Researcher: The target is the YHS domain-containing protein from Rhodocytophaga aerolata, and the binder is a 65-residue minibinder.

Target sequence: MERKLAILVADLAGYTALTEAHGSFSAAQIVDKYLQIVNNSLTGSSRLVERVGDEVVIIAEIARDLVETALRLRQLANEENNFLAIHAGIHIGDLLERNGSFFGTAINLASRIASISKGGQILCSASIIKEVAEASNIEFTCLGEVSFKNLRTKIELFEIKAEPHLLPPHIDPVCRMLVLPNQAIHCQHEGKMYYFCSGECQTLFVSSPKDFASAHEDETIGS

Starting binder sequence: MEGFAAEQLYLLHEAYQAAKARGEIPLGELEALYKEYRQKVKDAAEAEDREEMVRSVAEFRRRLQ

This is the structural model for those sequences.
């Protein structure tokens, strides 16, 4: 049975890097905390319908509920000590429901939108703007049109603006964990400051700076 | 074909859930394997390659044994 729903795909920025730097046990603790945060973010008609590791798929019948869920998800993640930034994609489309689970190309598009988002960034298609226009407290930034593989038309993307009241943490360039002020180990490389969650990450960075430093400067999104 | 792709993704998901319930593969490895093959099915669907979708599901099932 096909249903038109708002779809959020979200995952943790740098989860693979964290696993490589800190091991599978630490990654599992992050994922366990993530599930708590996800469950606490659900509002209105929003429902978690799939979780695979650090990836969640949340659907909602009312698009505004989904956008509010995405905002709460980002907020709770940013406030969490020793955690990763969220990145997410949102789209509206038809889904096949079977045995309480949802499938379809609309989830695929939401997932591809999420895959080009930066840590802390929530991107959405233009279809979301039309559905939440009455939510005057939610601001969007137009990023322009983006092409996706095997899709003939370009998709106009928007960013849901960050909450201005949150002080941005530093991001460890090795494991991608959020690093709070006054607890940061740091070093300078080519005139730029880098902050680390641990001495292990600092040591890895210093031994191969180019492997990690360029990741901050090589982002090429269709904005 | 969108309906065909949805059916293939459903079959993949069912195989994943059955393997998860058996508990014979470490969960992290199973999740990574499922994500890999789910992406292969999605890519094949976008390329309208039905044979590749079916092949990807079959290969995933073999990897679970």
């Amino acid at each position: 049975m096909e249903r038109k729903l708002a779809i959020l795909v979200a995952d943790l920025a740098g989860y693979t890097a964290l696993t490589e730097a800190h091991g599978s046990f630490s990654a599992a603790q992050i994922v366990d905390k993530y599930l708590q945060i996800v469950n606490n973010s659900l509002t209105g008609s929003s429902r978690l319908v799939e979780r695979v590791g650090d990836e969640v798929v949340i659907i909602a019948e009312i698009a505004r509920d989904l956008v509010e869920t995405a905002l709460r998800l980002r907020q709770l993640a940013n406030e969490e000590n020793n955690f990763l930034a969220i990145h997410a994609g949102i789209h509206i489309g038809d889904l096949l429901e079977r045995n309480g689970s949802f499938f379809g190309t609309a989830i695929n598009l939401a997932s591809r939108i999420a895959s080009i988002s930066k840590g802390g960034q929530i991107l959405c298609s233009a279809s979301i703007i039309k559905e939440v226009a009455e939510a005057s407290n939610i601001e969007f930034t137009c990023l322009g049109e983006v092409s996706f593989k095997n899709l003939r038309t370009k998709i106009e993307l928007f960013e849901i603006k960050a909450e201005p009241h949150l002080l941005p943490p530093h991001i460890d360039p090795v494991c991608r964990m959020l690093v709070l002020p006054n607890q940061a180990i740091h070093c300078q490389h080519e005139g730029k400051m880098y902050y680390f969650c641990s001495g292990e990450c600092q040591t890895l960075f210093v031994s191969s700076p180019k492997d990690f430093a360029s990741a901050h400067e090589d982002e090429t999104i269709g904005s | 074909m969108e309906g065909f792709a949805a059916e293939q993704l459903y079959l993949l998901h069912e195989a994943y859930q059955a393997a998860k319930a058996r508990g014979e593969i470490p969960l992290g490895e199973l999740e990574a394997l499922y994500k890999e093959y789910r992406q292969k099915v999605k890519d094949a669907a976008e390329a309208e390659d039905r044979e590749e979708m079916v092949r990807s599901v079959a290969e995933f099932r073999r990897r679970l044994q």

Modeller: Everything said here about structures and effects on binding is calculated from modelled interfaces; none of it has been measured in an experiment.

Researcher: The starting design is the first reference. The first edit is R61→K, on the binder's third helix. Does it raise binding?

Modeller: R61 has no lasting contact with the target. The edit doesn't raise predicted binding, which stays flat. K61 finds no steady partner either. Both side chains are positively charged, so a swap this far from the target probably changes little. The reference keeps R61.

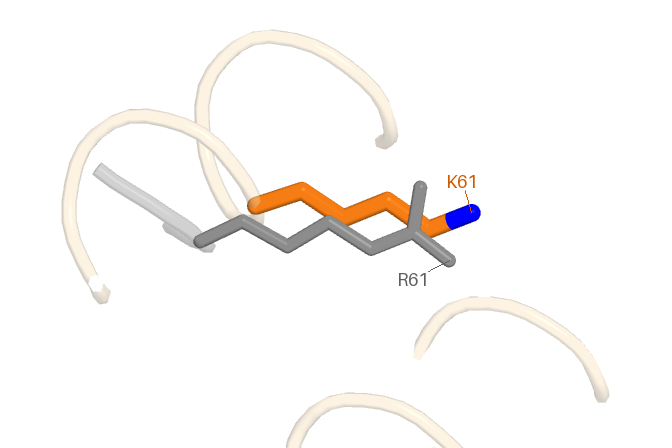
Close-up of R61→K, with the old side chain in gray and the new one in orange; no target residue (these would be blue) is close enough to be drawn. Here and below, any dashes link polar atoms that lie close in one sampled model; the text follows the consensus of the predictions, so the two can differ.

Researcher: Next is K42→F on the binder's second helix. Does it favour binding or disfavour it?

Modeller: K42 rests against the target's N108. The edit favours predicted binding, by a large margin. F42 still covers N108 and now also reaches the target's T105 and I107. The likely reason is that a greasy aromatic ring suits I107 better than a charged lysine does. Elsewhere, binder H13 gains an H-bond to the target's E50, Q39 gains one to N108, and E48 forms a salt bridge with R152, while E46 loses its packing against R112. F42 is carried forward in the new reference.

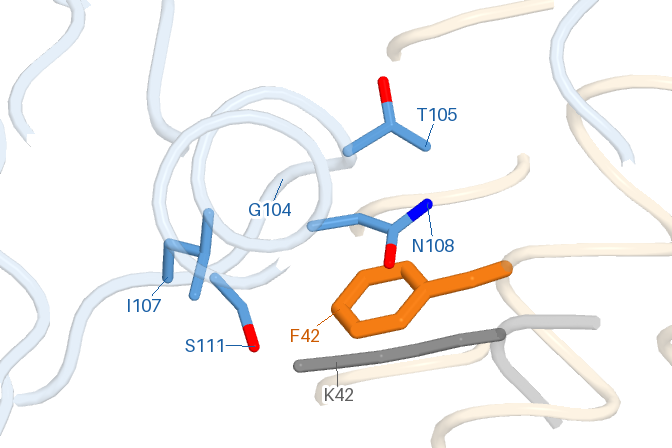
Close-up of K42→F beside the target's G104, T105, I107, N108 and S111.

Researcher: On the first helix, G3→R puts a long, positive side chain where there was none. How would you classify the candidate: affinity-enhancing, affinity-reducing or neutral?

Modeller: G3 makes only slight contact with the target's own E2. The candidate is predicted to be neutral. R3 still makes only slight contact with that glutamate, so the opposite charges probably never engage firmly enough to matter. G3 stays.

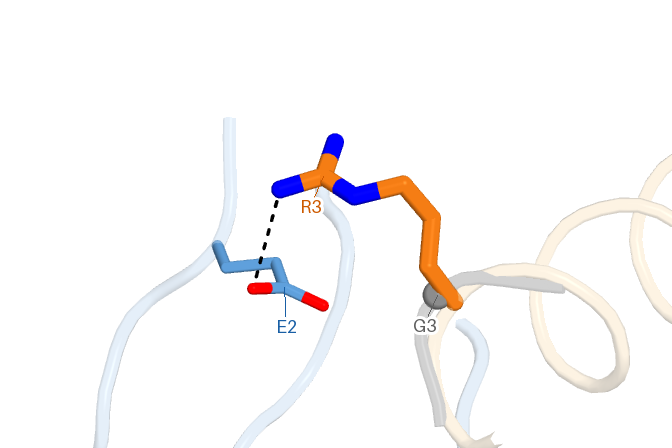
Close-up of G3→R near the target's E2.

Researcher: Now three edits together: H13→F + E46→M + M53→I. Can this candidate out-bind the reference?

Modeller: In the reference, H13 H-bonds to the target's E50 and lies against F103, E46 grazes N150 and L151, and M53 has no steady contact. The candidate falls short, with plainly weaker predicted binding. F13 keeps F103 but loses the link to E50. M46 settles more fully on N150 and L151, and I53 still touches nothing steadily. Binder E48 also loses its salt bridge with R152, and A6 its contact with F103. Losing polar links may outweigh the added greasy contact, but the three edits can't be separated. None is kept.

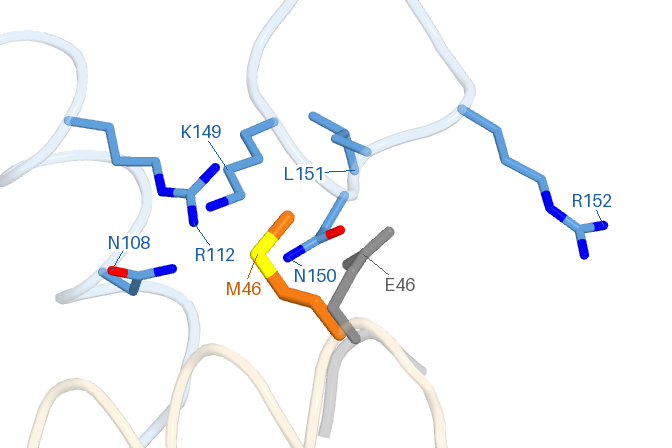
Close-up of E46→M by the target's N108, R112, K149, N150, L151 and R152.

Researcher: A5→V is a small enlargement on the first helix. In which direction does it push binding?

Modeller: A5 only just meets the target's T105. Predicted binding goes nowhere; it stays put. V5 does sit more firmly against T105, but the extra bulk is small, which may be why the gain in contact doesn't show. The reference keeps A5.

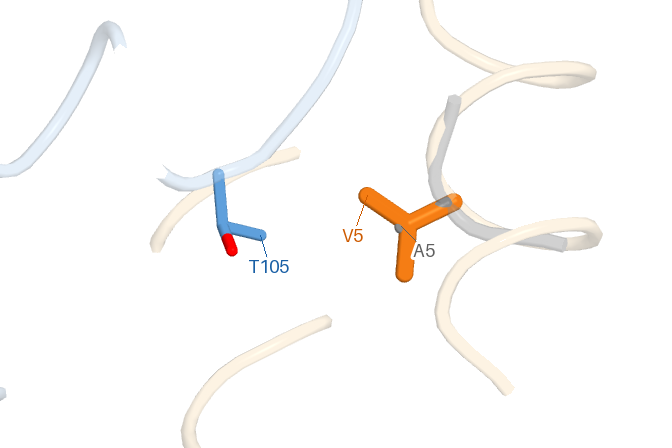
Close-up of A5→V beside the target's T105.

Researcher: Another triple on the first helix: A6→L + Y10→M + H13→K. Does it raise binding?

Modeller: A6 lies against the target's L96 and F103, Y10 against R98 and F103, and H13 against F103 with an H-bond to E50. The combination doesn't raise predicted binding; it lowers it. L6 and M10 keep the same neighbours, and K13 replaces the H-bond with a salt bridge to E50. Meanwhile, binder E7 loses its salt bridge with R98 and L9 its contact with G104. The loss of an aromatic ring at position 10 may contribute, though nothing here isolates it. All three edits are dropped.

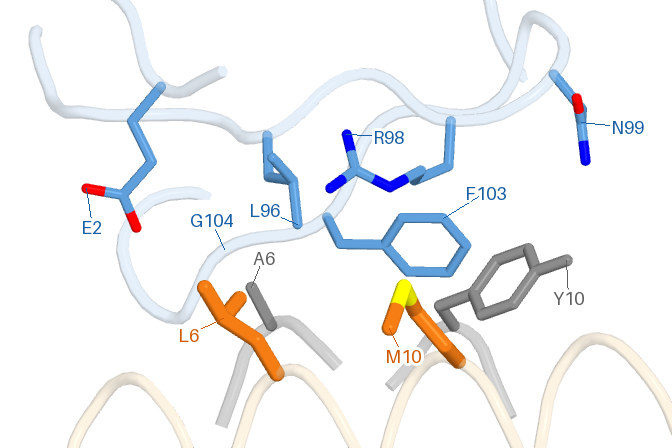
Close-up of A6→L and Y10→M against the target's E2, L96, R98, N99, F103 and G104.

Researcher: K35→E reverses a charge on the second helix. Does it favour binding or disfavour it?

Modeller: K35 H-bonds to the backbone of the target's V52, lies along V52 and E55, and forms a salt bridge with D54. The edit strongly disfavours predicted binding. E35 keeps only V52, and H13 loses its H-bond to E50. The probable cause is repulsion: the new glutamate faces a patch that already holds D54 and E55. K35 stays.

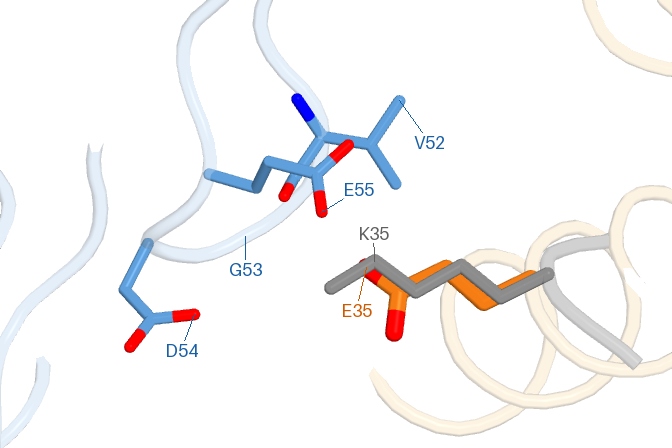
Close-up of K35→E by the target's V52, G53, D54 and E55.

Researcher: E2→Q, near the start of the binder, removes a charge but keeps the side chain's length. Is the candidate affinity-enhancing, affinity-reducing or neutral?

Modeller: The binder's E2 H-bonds to the target's T105. The candidate is predicted to be neutral. Q2 has only light contact with the target's E2, D94 and T105, and the H-bond is gone. One inference is that this bond adds little, or that losing a negative charge near two target acids makes up for it. The reference keeps E2.

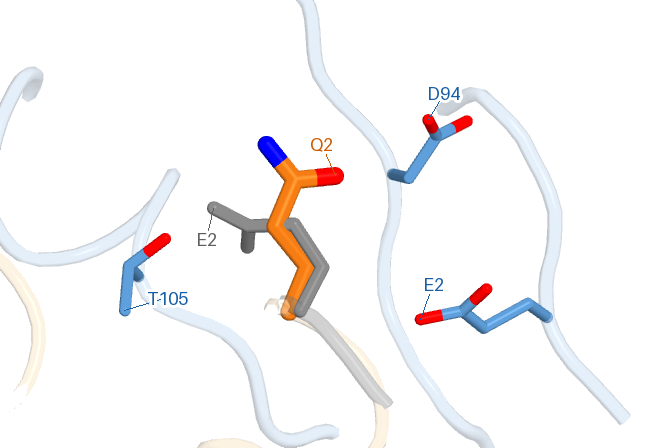
Close-up of binder E2→Q near the target's E2, D94 and T105.

Researcher: Y34→N swaps a large aromatic for a small polar residue on the second helix. Can the candidate out-bind the reference?

Modeller: Y34 H-bonds to the target's E50 and covers V52. The candidate falls far short in predicted binding. N34 has no steady contact, and the damage spreads: H13 loses E50, and K35 loses both V52 and D54. Asparagine is probably too small to fill the tyrosine's place. Y34 stays.

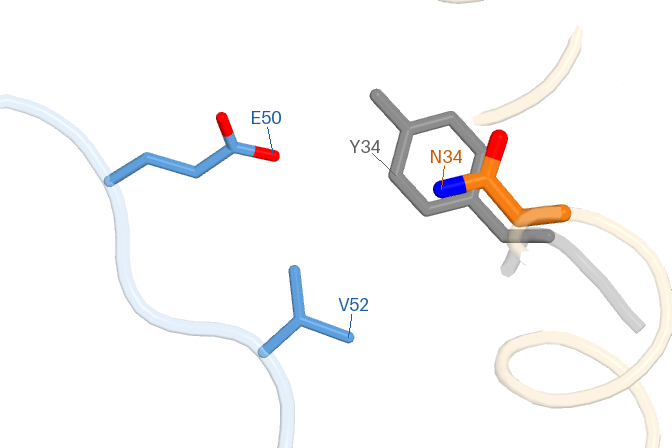
Close-up of Y34→N beside the target's E50 and V52.

Researcher: Back to position 61 with R61→Q, which removes the charge altogether. In which direction does it push binding?

Modeller: R61 still touches nothing steadily. Predicted binding doesn't move. Q61 has no steady contact either, which suggests that even charge matters little this far from the target. R61 remains.

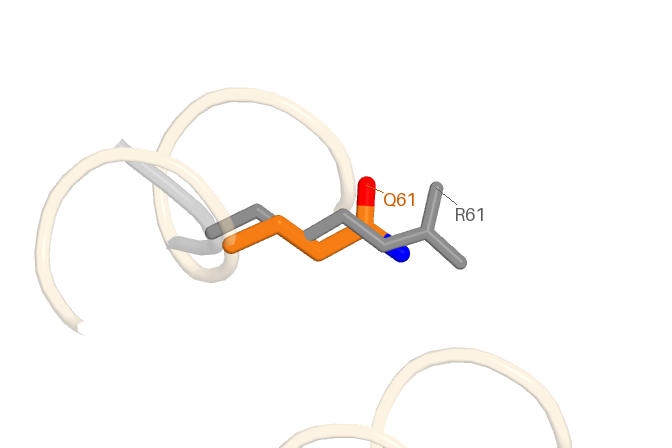
Close-up of R61→Q, where no target residue is close enough to be drawn.

Researcher: E7→G strips a side chain from the first helix. Does it raise binding?

Modeller: E7 forms a salt bridge with the target's R98. The edit doesn't raise predicted binding, which is flat. G7 has no steady contact, so the salt bridge is lost at no visible cost; it probably contributes little overall. E7 stays in the reference.

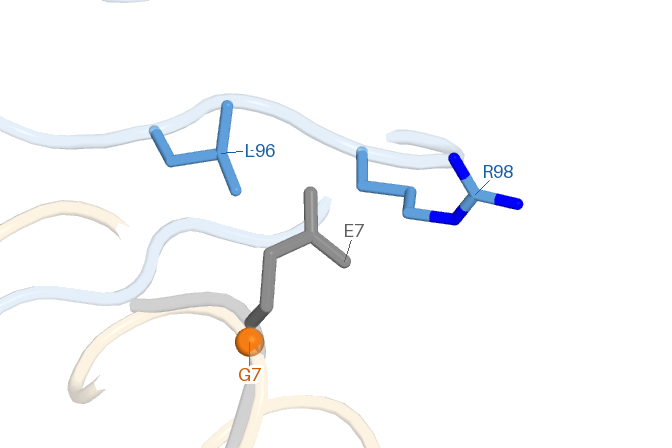
Close-up of E7→G near the target's L96 and R98.

Researcher: A5→V returns, this time in company: A5→V + V41→I + F42→Y. Does the set favour binding or disfavour it?

Modeller: A5 only just meets T105, V41 has no steady contact, and F42 covers T105, I107 and N108. The set favours predicted binding, a plain gain. V5 sits against T105, I41 still touches nothing steadily, and Y42 keeps only N108. E46 gains contact with N150, while Q39 loses its H-bond to N108. The contacts don't explain the gain clearly. A5→V alone was flat on the earlier reference, so the benefit may come from the other two edits or from the combination. All three are carried forward.

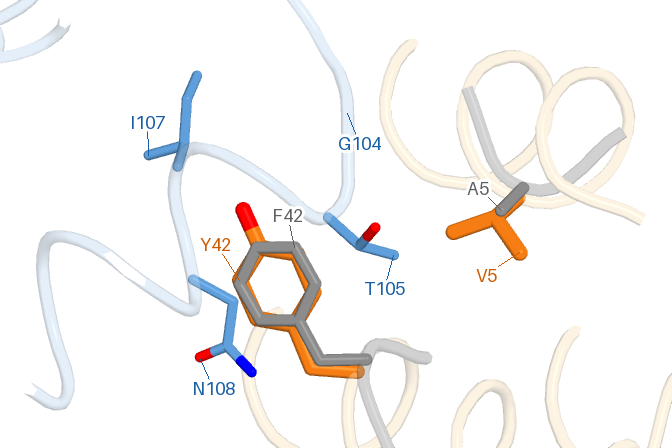
Close-up of F42→Y and A5→V by the target's G104, T105, I107 and N108.

Researcher: Against this new reference, the next candidate is E2→L + Y42→S + D43→S. Is it affinity-enhancing, affinity-reducing or neutral?

Modeller: The binder's E2 now lies against T105 and H-bonds to both its side chain and its backbone. Y42 covers N108, and D43 grazes N150. The candidate is predicted to be affinity-reducing, plainly so. L2 moves onto the target's E2, D94 and L96, S42 touches T105 and N108, and S43 meets N150. H13 loses its H-bond to E50, and E46 loses N150. Serine offers no ring at position 42, which may hurt, but the edits can't be told apart. None is kept.

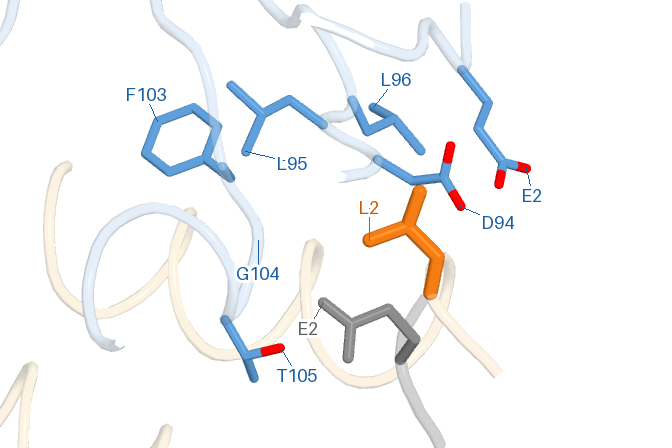
Close-up of binder E2→L among the target's E2, D94, L95, L96, F103, G104 and T105.

Researcher: K35→M tests the same lysine with a neutral, greasy side chain. Can the candidate out-bind the reference?

Modeller: K35 again holds V52, E55 and D54, with an H-bond to the backbone of V52. The candidate only ties in predicted binding. M35 keeps V52 and loses the rest. Its nonpolar chain probably suits V52 well enough to offset the lost polar links, and it brings no negative charge towards the acids. K35 stays.

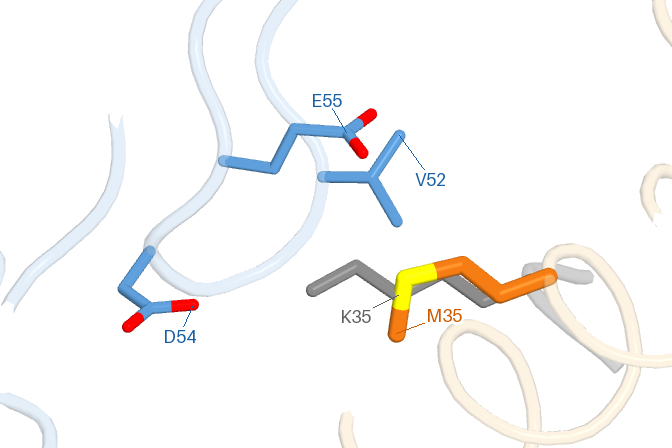
Close-up of K35→M beside the target's V52, D54 and E55.

Researcher: The last candidate is E2→A + Y10→V + R38→Y. In which direction does it push binding?

Modeller: E2 holds T105, Y10 lies against R98 and F103 with an H-bond to N99, and R38 forms a salt bridge with E55. Predicted binding goes sharply downward. A2 only brushes the target's E2, V10 keeps R98 and F103 but loses N99, and Y38 has no steady contact. Y42 gains G104, including an H-bond to its backbone, yet that doesn't rescue the candidate. Several polar links vanish at once, which probably hurts, but no single edit can be blamed. The reference stands.

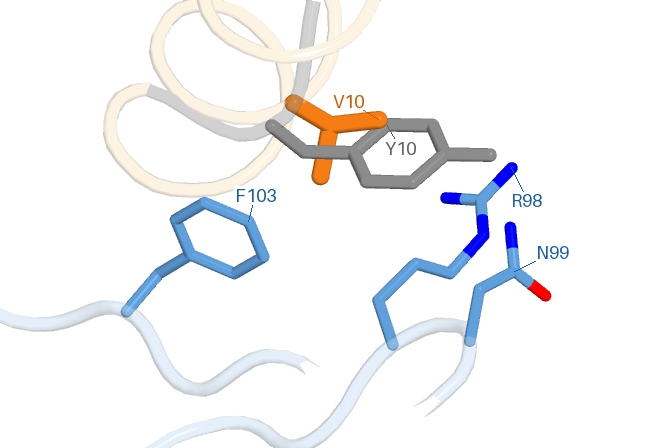
Close-up of Y10→V by the target's R98, N99 and F103.

Researcher: Which design is the overall best, then?

Modeller: The one carrying A5→V + V41→I + K42→Y relative to the start. Its predicted binding is far better than the starting design's.

Final binder sequence: MEGFVAEQLYLLHEAYQAAKARGEIPLGELEALYKEYRQKIYDAAEAEDREEMVRSVAEFRRRLQ

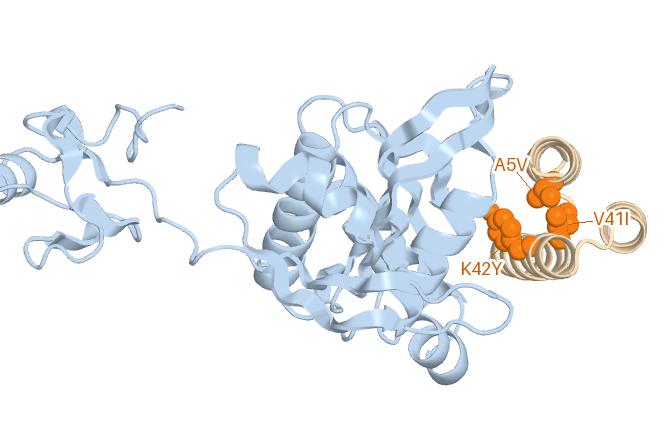
The whole final complex, with the target in pale blue, the binder in pale orange, and the side chains that differ from the start as orange spheres.

Researcher: What does this target want from a binder?

Modeller: The predictions favor an aromatic residue at position 42, over N108 and near T105 and I107. Phenylalanine far outdoes lysine there; tyrosine arrives within a better set, so its own share is unknown. They also favor keeping Y34, which covers V52 and H-bonds to E50; asparagine is a poor substitute.

Researcher: And the charged patch around D54 and E55?

Modeller: Avoid an acid at position 35. Lysine and methionine come out level there, so contact with V52 without a negative charge seems to be enough. R38 pairs with E55 and is worth keeping, though its replacement was only tried alongside other edits.

Researcher: What about the first helix?

Modeller: A6, L9, Y10 and H13 form a mostly greasy face against L96 and F103, with Y10 also reaching N99 and H13 reaching E50. Keeping Y10 and H13 is the cautious choice: every replacement tried there sits in a weaker combination, so the doubt remains. Position 2 tolerates glutamine, position 5 accepts valine, and the salt bridge from E7 looks dispensable. Positions 3 and 61 offer little to gain from the edits tried.